Student: The target is the DNA sulfur modification protein DndE from Pseudomonas: MMIRTLHLSERAKEQLVRLKRLTGFRNWNVLCRWALCTSLSDPSPVSQQKIMTDSNVELSWAVLTGEWGEVYEQLLYERCELEGVEPSPDGMHELLIRHVHRGIGMLGAEIRGQGVSLMLRAAVGEPQ

The starting minibinder is: MLDKYDERIFKLFIKKIKKNFGIDEDDEEFDKEVKKYVKEESFYDFMVMYLKYRPAFFDDDDDQ

The two are predicted to dock like this:
């Protein structure tokens, strides 16, 4: 319900700049949504390693989720339960940070892998 | 009856999907397909899968 602003690490920012070039998406929020859902589709628990959110890139919850905020909140709530994290505002915010950062890395790998050309065609309307 | 998920969120999610694809609100065929998937997989997985690919189709004119 009260998910705080998402702040990114410098490494994640650099990865997103590359992803913007590769995908043609113009906005941070689109790539961060994609990254979040990519990580949430992986059943593996996200690492508890500390993430330094030291970049100047931040997205409010409204900017990140658009009109789908309640659905994204439900996903984080259920993910907390799956990973044994208290589904409090703090717990959901922590998983948001971790899953977005893992997802950004995973998107880079998926763009190299199978199925990426289909997603890129859908995103830009045709293959490049 | 749908297994073990928030029916309000399901109805909200389906309504938004139909709107995004231009599917008639009364189109029961889409509802049947989603219900089949949810019975075999999970509603969580279905939501994640849809949202993962949604930016590719619909976010060019989203609230920017």
């Amino acid at each position: 319900m009260m998910i705080r602003t998402l702040h990114l690490s410098e490494r994640a920012k650099e990865q997103l700049v590359r992803l913007k070039r590769l995908t043609g998406f113009r906005n941070w929020n689109v790539l961060c949504r994609w990254a979040l859902c990519t990580s949430l589709s992986d059943p593996s628990p996200v690492s508890q390693q500390k993430i330094m959110t030291d970049s100047n890139v931040e997205l409010s919850w409204a900017v990140l989720t658009g009109e789908w905020g309640e659905v994204y909140e439900q996903l984080l709530y259920e993910r907390c339960e799956l990973e044994g994290v208290e589904p409090s505002p703090d717990g959901m915010h922590e998983l948001l940070i971790r899953h977005v950062h893992r997802g950004i890395g995973m998107l880079g790998a998926e763009i190299r892998g199978q199925g990426v050309s289909l997603m890129l065609r859908a995103a830009v309307g045709e293959p490049q | 009856m749908l297994d073990k998920y928030d029916e309000r969120i399901f109805k909200l999610f389906i309504k938004k999907i139909k709107k995004n694809f231009g599917i008639d609100e009364d189109d029961e065929e889409f509802d049947k397909e989603v219900k089949k998937y949810v019975k075999e997989e999970s509603f969580y997985d279905f939501m994640v899968m849809y949202l993962k690919y949604r930016p590719a189709f619909f976010d060019d004119d989203d609230d920017q």

Tutor: All structures and outcomes here come from computational prediction, so real binding may differ.

Student: The first variant changes lysine 16 to leucine in helix 1 of the binder, which has no reliable pose yet. Does that weaken or strengthen binding?

Tutor: It strengthens predicted binding, and this becomes the running best. Leu16 rests against the target's Glu67 and Trp68. A nonpolar side chain probably covers the tryptophan ring better than a charged one.

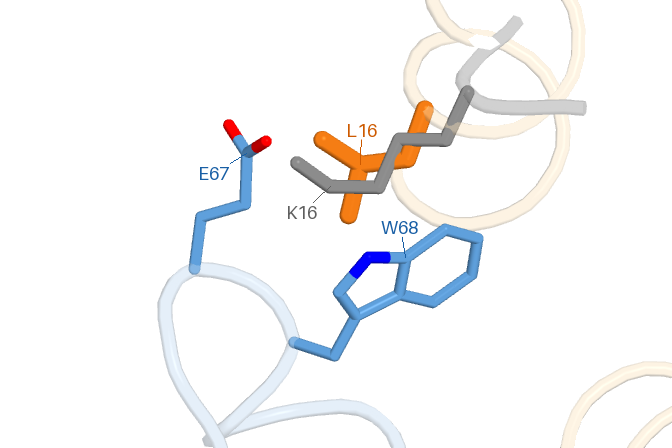
Lysine 16 to leucine beside the target's Glu67 and Trp68, with the old side chain gray, the new one orange and target residues blue. The close-ups each come from a single predicted structure, whose polar contacts are dashed; a bond that most other predictions lack is treated as absent in the text.

Student: Next come isoleucine 9 to leucine, lysine 19 to threonine, tyrosine 50 to threonine and leucine 51 to glutamate. On the target, Ile9 touches Glu70 and Gln74, Lys19 pairs with Glu67, and Tyr50 and Leu51 of helix 3 meet Trp68, with Leu51 also reaching Tyr72. Does this variant outperform the running best?

Tutor: No, it is predicted to do far worse, with no dependable pose. Losing a salt bridge and putting a charge against aromatic rings could both hurt, but the replacements cannot be judged separately.

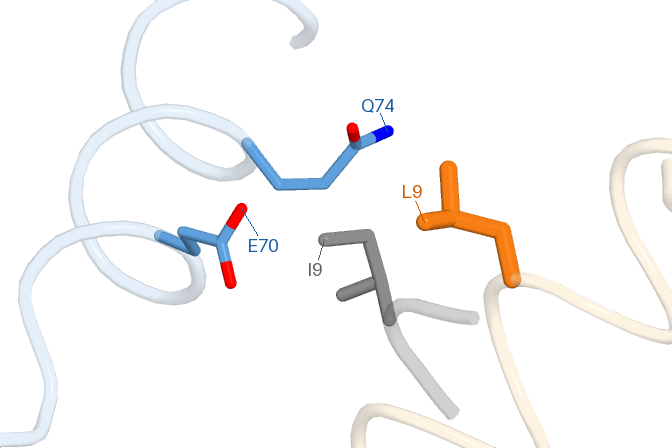
Isoleucine 9 to leucine, overlaid on the earlier pose, with the target's Glu70 and Gln74.

Student: Suppose we change aspartate 60 to lysine and glutamine 64 to asparagine in the binder's tail. Asp60 has no lasting contact, and Gln64 grazes the target's Asn27. What happens?

Tutor: Probably little change in binding, so the running best stays. Lys60 now grazes Asn27 and Asn64 lets go, apparently trading one marginal contact for another.

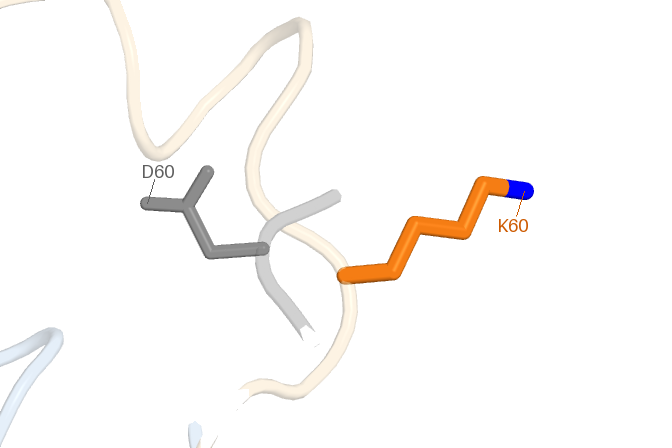
Aspartate 60 to lysine, with the old binder overlaid on the new pose and no target residue close enough to draw.

Student: Now aspartate 60 to lysine comes with arginine 54 to lysine. Arg54, in helix 3, lies on the target's Trp68, near its similarly charged Arg33. Is the binder less effective?

Tutor: No, it is predicted to be more effective, and both replacements are kept. Lys54 has the same neighbors, repulsion included, while Lys60 settles on the target's Phe25 and the binder's Asp59 on Val30. A better seated tail may explain the gain, though Lys60 brought none in the previous variant.

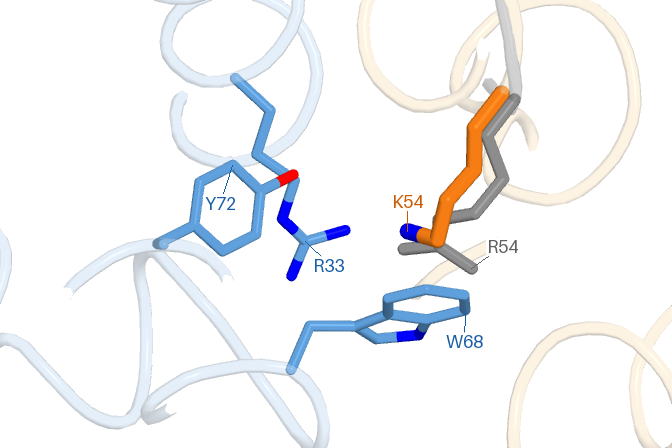
Arginine 54 to lysine, with the target's Arg33, Trp68 and Tyr72.

Student: Take tyrosine 5 to phenylalanine, tyrosine 37 to phenylalanine, tyrosine 44 to threonine and aspartate 59 to glutamate. Tyr5 and Tyr37 make no steady contact. Tyr44, in helix 3, lies against the target's Leu75, Glu78, Arg79 and Leu82, and hydrogen bonds to Arg79 and the Leu40 backbone. Asp59 touches Val30 and pairs with Arg33. Stronger or weaker?

Tutor: Much weaker in the prediction, which finds no convincing pose. Tyr44 is my main suspect, since threonine is too short to fill that space or reach those partners, but it was not replaced alone.

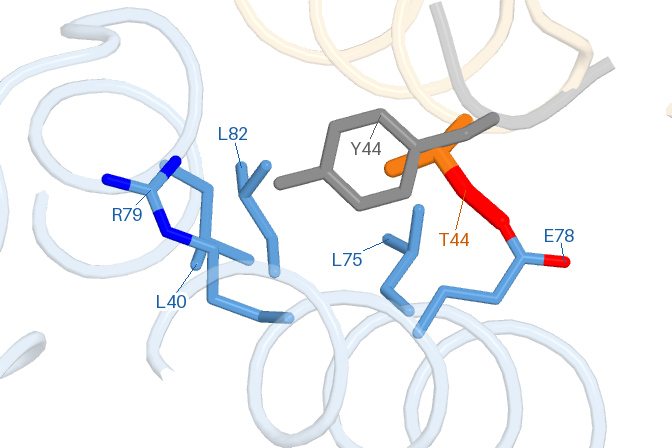
Tyrosine 44 to threonine, with the target's Leu40, Leu75, Glu78, Arg79 and Leu82.

Student: What about arginine 8 to glutamate, lysine 19 to alanine, tyrosine 53 to phenylalanine and aspartate 63 to phenylalanine? Arg8 and Lys19 form salt bridges from helix 1 to the target's Glu70 and Glu67. Tyr53 meets its Ala122 and Ala123, and Asp63 brushes Asn27. Do these reduce the binder's hold?

Tutor: Yes, the predicted hold drops sharply, and the pose becomes uncertain. Glu8 would face another acid and Ala19 cannot form a salt bridge, so poor charge matching is a plausible cause, though not an isolated one.

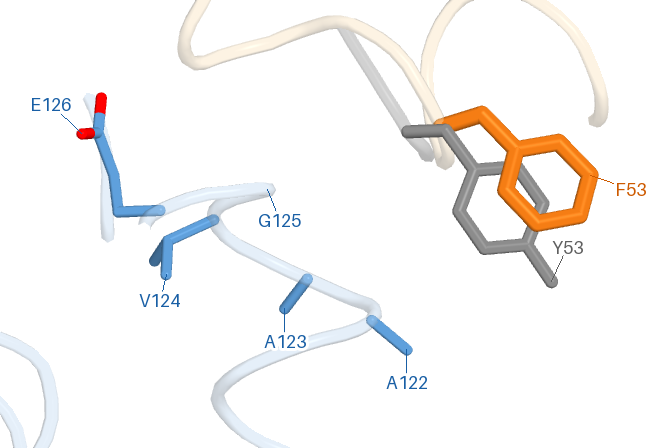
Tyrosine 53 to phenylalanine, with the target's Ala122 through Glu126.

Student: Proline 55, in helix 3, touches the target's Trp34, and aspartate 62, in the tail, pairs with its Arg33. Does changing proline 55 to alanine and aspartate 62 to glutamate weaken or strengthen binding?

Tutor: Predicted binding strengthens, and both carry forward. Ala55 contacts Arg33 as well as Trp34, and Glu62 keeps the salt bridge while adding a backbone hydrogen bond with Asn27. The binder's Ala56 and Ile17 also reach Trp34 and Trp68, respectively. Alanine may regularize the helix, and glutamate's extra length may help the tail settle.

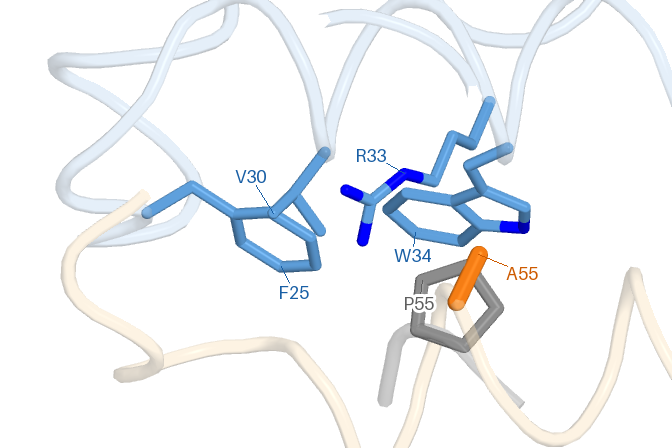
Proline 55 to alanine, with the target's Phe25, Val30, Arg33 and Trp34.

Student: Then isoleucine 17 to phenylalanine and aspartate 59 to tryptophan. Ile17 sits on the target's Trp68, and Asp59 still meets Val30 and Arg33. Is it correct that this variant beats the running best?

Tutor: No, it underperforms in the model. Phe17 only skims Trp68, and Trp59 lies on Arg26 and Val30, leaving the binder's Asp63 to pair with Arg33. The binder's Met47 and Lys60 lose Val71 and Phe25. The larger rings may displace their neighbors.

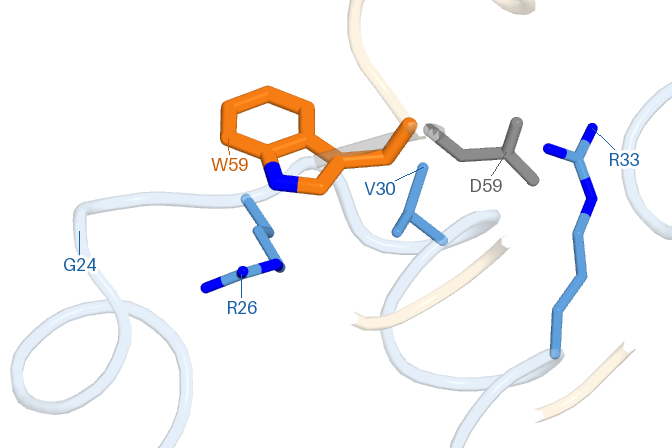
Aspartate 59 to tryptophan, with the target's Gly24, Arg26, Val30 and Arg33.

Student: Suppose the tail gets aspartate 61 to tyrosine and glutamine 64 to asparagine. Asp61 has no stable partner, and Gln64 just reaches the target's Asn27. What would binding do?

Tutor: It is expected to stay about level, so neither is adopted. Tyr61 finds no partner either, and Asn64 only brushes Asn27 and Asn29, probably too lightly to matter.

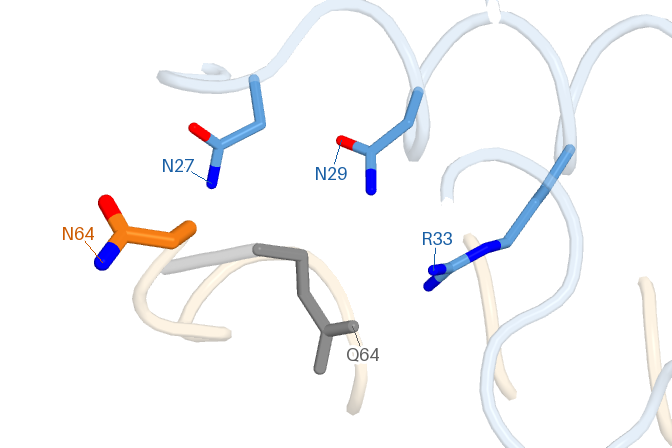
Glutamine 64 to asparagine, with the target's Asn27, Asn29 and Arg33.

Student: Leucine 12, in helix 1, rests on the target's Glu70. Does changing leucine 12 to isoleucine, with the unengaged aspartate 61 to alanine, make the binder less effective?

Tutor: No, it is about equally effective by prediction, and the running best stands. Ile12 lightly touches Glu70 and Val71, and Ala61 stays free. The binder's Glu62 loses its bonds to Asn27 and Arg33, so the contacts do not readily explain the tie.

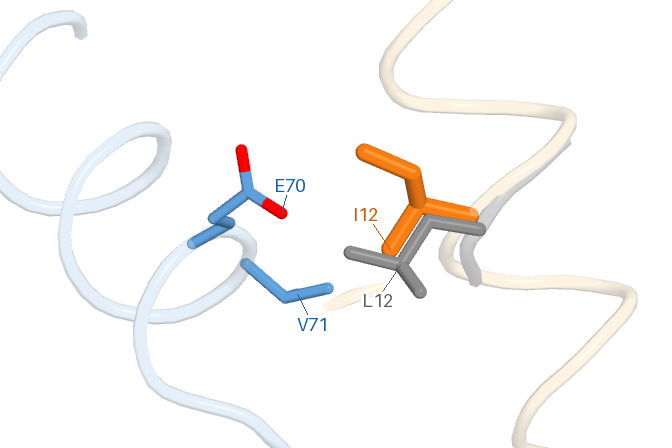
Leucine 12 to isoleucine, with the target's Glu70 and Val71.

Student: Now only leucine 16 to isoleucine, where the leucine covers the target's Glu67 and Trp68. Stronger or weaker?

Tutor: Weaker, the model predicts. Ile16 keeps Trp68 but misses Glu67. The binder's Tyr5 gains Gln74, while its Met47 loses Val71 and its Glu62 loses Asn27. Isoleucine branches closer to the backbone, so shape seems to matter here along with nonpolar character.

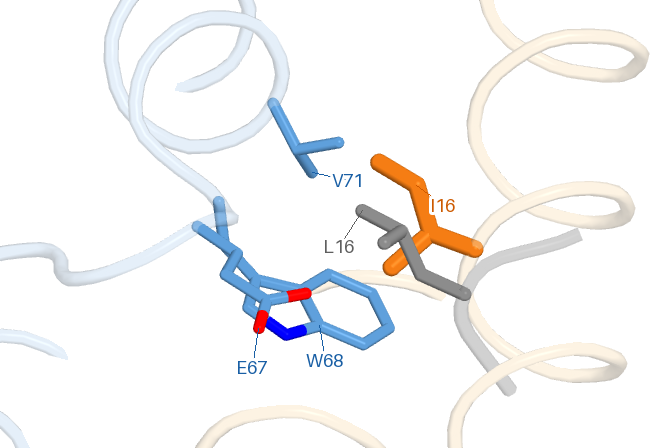
Leucine 16 to isoleucine, with the target's Glu67, Trp68 and Val71.

Student: Early in helix 1, neither Tyr5 nor Asp6 holds a steady contact. Do tyrosine 5 to glutamate and aspartate 6 to glutamine loosen the binder's grip?

Tutor: No, the predicted grip is firmer, giving a new running best. Gln6 hydrogen bonds to the target's Glu78, and Glu5 grazes Gln74. The binder's Ile9 gains Val71, although its Tyr44 slips off Glu78. An amide plausibly suits that acidic neighbor better than aspartate, but the two replacements share the credit.

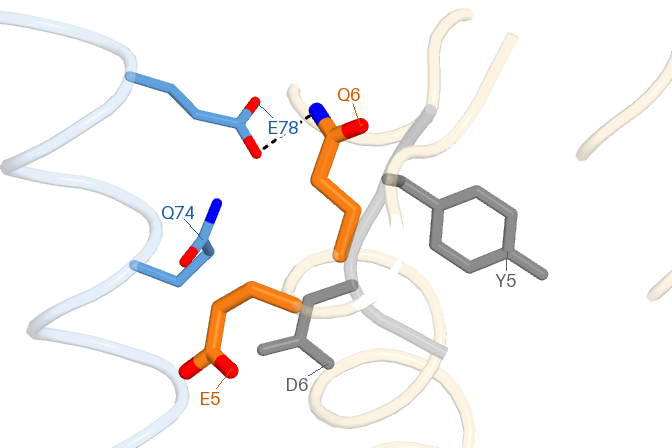
Aspartate 6 to glutamine and tyrosine 5 to glutamate, with the target's Gln74 and Glu78.

Student: Consider isoleucine 17 to valine, asparagine 20 to aspartate, alanine 56 to glutamine and aspartate 61 to tyrosine. Ile17 touches the target's Trp68 and Ala56 its Trp34, while Asn20 and Asp61 lack steady partners. Does binding weaken or strengthen?

Tutor: It is computed to strengthen, and all four are kept. Val17 and Gln56 retain their tryptophans, and Asp20 skims Trp68. Tyr61 lies against the target's Arg26 and makes a backbone hydrogen bond with it. The binder's Lys60 bonds to the Thr23 backbone, and its Lys54 is no longer close to Arg33. Better tail anchoring and less repulsion may both help. Tyr61 found no partner earlier, so its role seems to depend on context.

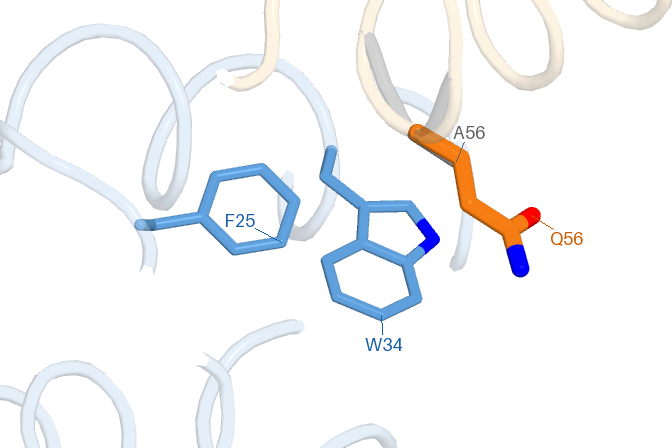
Alanine 56 to glutamine, with the target's Phe25 and Trp34.

Student: Next are glutamate 25 to proline, in a binder loop with no lasting target contact, and glutamine 64 to asparagine, where Gln64 now rests on the target's Asn27. Does this outperform the running best?

Tutor: No, predicted performance is on par, and neither is retained. Pro25 stays unengaged, and Asn64 brushes Asn27, Asn29 and Arg33. The tail's tip seems to accept either amide.

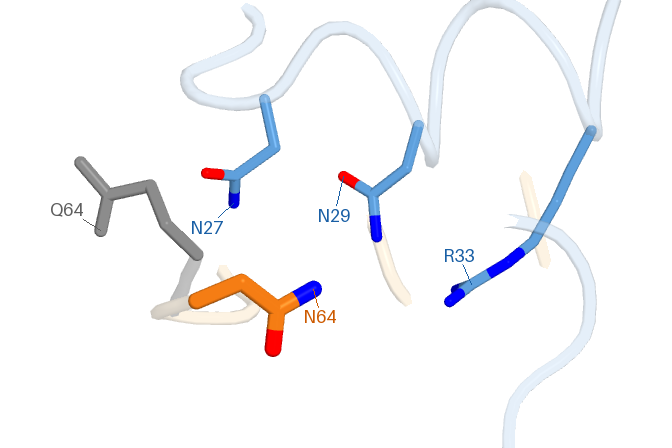
Glutamine 64 to asparagine, with the target's Asn27, Asn29 and Arg33.

Student: Suppose we introduce glutamate 5 to aspartate, lysine 52 to glutamate, lysine 54 to glutamate and glutamate 62 to tyrosine. On the target, Glu5 grazes Gln74, Lys52 meets Cys37 and Thr38, Lys54 meets Trp68, and Glu62 engages Asn27, Val30 and Arg33. What happens?

Tutor: Binding would probably weaken, so the variant is dropped. Asp5 loses contact, Glu52 keeps only Cys37, Glu54 stays on Trp68, and Tyr62 merely skims Arg33 and Trp68. With the binder's Asp59 also releasing Arg33, lost salt bridges may be part of the cause.

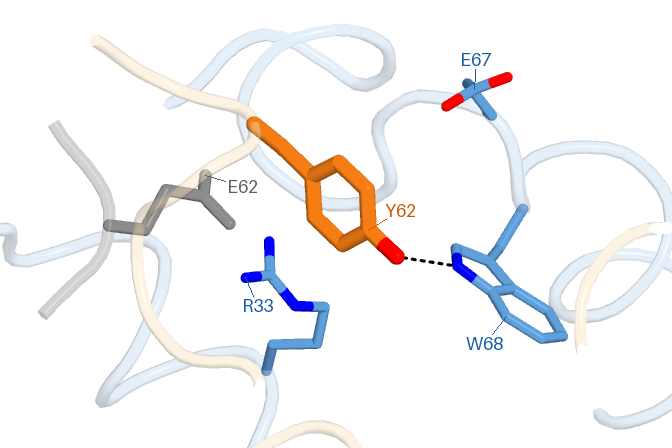
Glutamate 62 to tyrosine, with the old binder overlaid on the new pose and the target's Arg33, Glu67 and Trp68.

Student: Now leucine 16 to lysine, alanine 55 to proline, glutamine 56 to leucine and lysine 60 to serine. On the target, Leu16 covers Glu67 and Trp68, Ala55 meets Arg33 and Trp34, Gln56 meets Trp34, and Lys60 holds Thr23 and Phe25. Is the binder less effective?

Tutor: Yes, according to the prediction. Lys16 still touches Trp68 and bonds to the Glu67 backbone, but Pro55 shifts to Val30, Leu56 shifts to Phe25, and Ser60 disengages. Leaving Trp34 may be costly, and the first variant already favored leucine over lysine at 16.

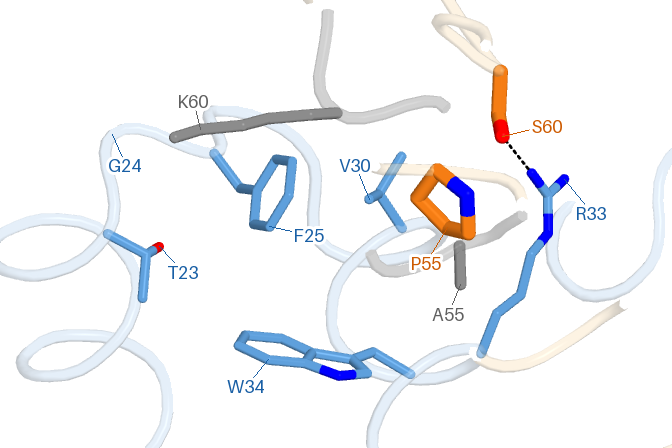
Alanine 55 to proline and lysine 60 to serine, with target residues including Thr23, Phe25, Val30, Arg33 and Trp34.

Student: Lysine 54 to isoleucine comes on its own, where the lysine lies along the target's Trp68. Stronger or weaker?

Tutor: Far weaker, by prediction. Ile54 still touches Trp68, but the binder's Val17 loses it. The tail rearranges, with Asp59 leaving Arg33 for Phe25 and Asn27, and Lys60 releasing Thr23. Perhaps this spot needs a long, flexible, positive side chain, though the contacts do not fully explain so large a drop.

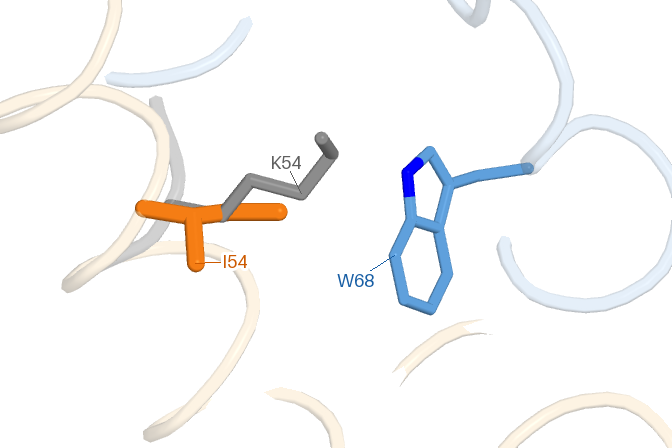
Lysine 54 to isoleucine, with the target's Trp68.

Student: Which design is best overall?

Tutor: The variant that added Val17, Asp20, Gln56 and Tyr61, on top of Glu5, Gln6, Leu16, Lys54, Ala55, Lys60 and Glu62. It is predicted to bind far better than the start, with a confident interface: MLDKEQERIFKLFIKLVKKDFGIDEDDEEFDKEVKKYVKEESFYDFMVMYLKYKAQFFDKYEDQ

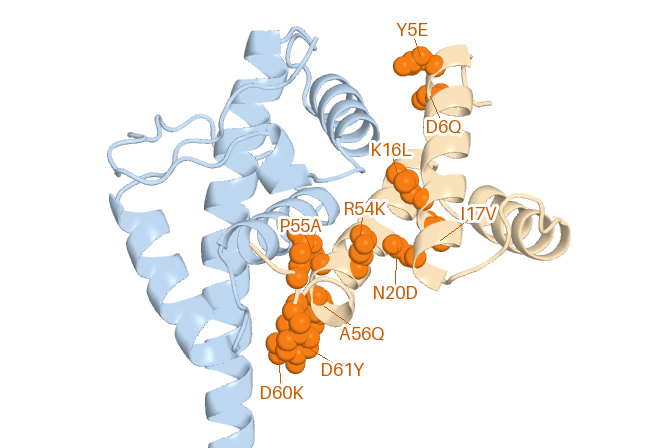
The final complex, with the target pale blue, the binder pale orange and side chains that differ from the start as orange spheres.

Student: So what does this target want from a binder?

Tutor: The predictions favor surrounding the target's Trp68 with the binder's Phe13, Leu16, Val17, Tyr50, Leu51 and Lys54. Single replacements give the clearest evidence: leucine beats lysine and isoleucine at 16, and lysine far exceeds isoleucine at 54.

The rest is inferred from contacts and combined replacements. Helix 1 suits Arg8 and Lys19 opposite the target's Glu70 and Glu67, and Gln6 opposite Glu78. Helix 3 suits Tyr44 reaching the target's Leu40 and Arg79, nonpolar Met47 and Val48 against Leu75, and Ala55 and Gln56 against Trp34. The tail suits acids at 59 and 62 for the target's Arg33, with Lys60 and Tyr61 along its Thr23 to Arg26 stretch.

The predictions argue against shrinking Tyr44 or Tyr50, charging position 51, removing those salt bridges, placing bulky rings at 17, 59 or 62, and restoring proline at 55.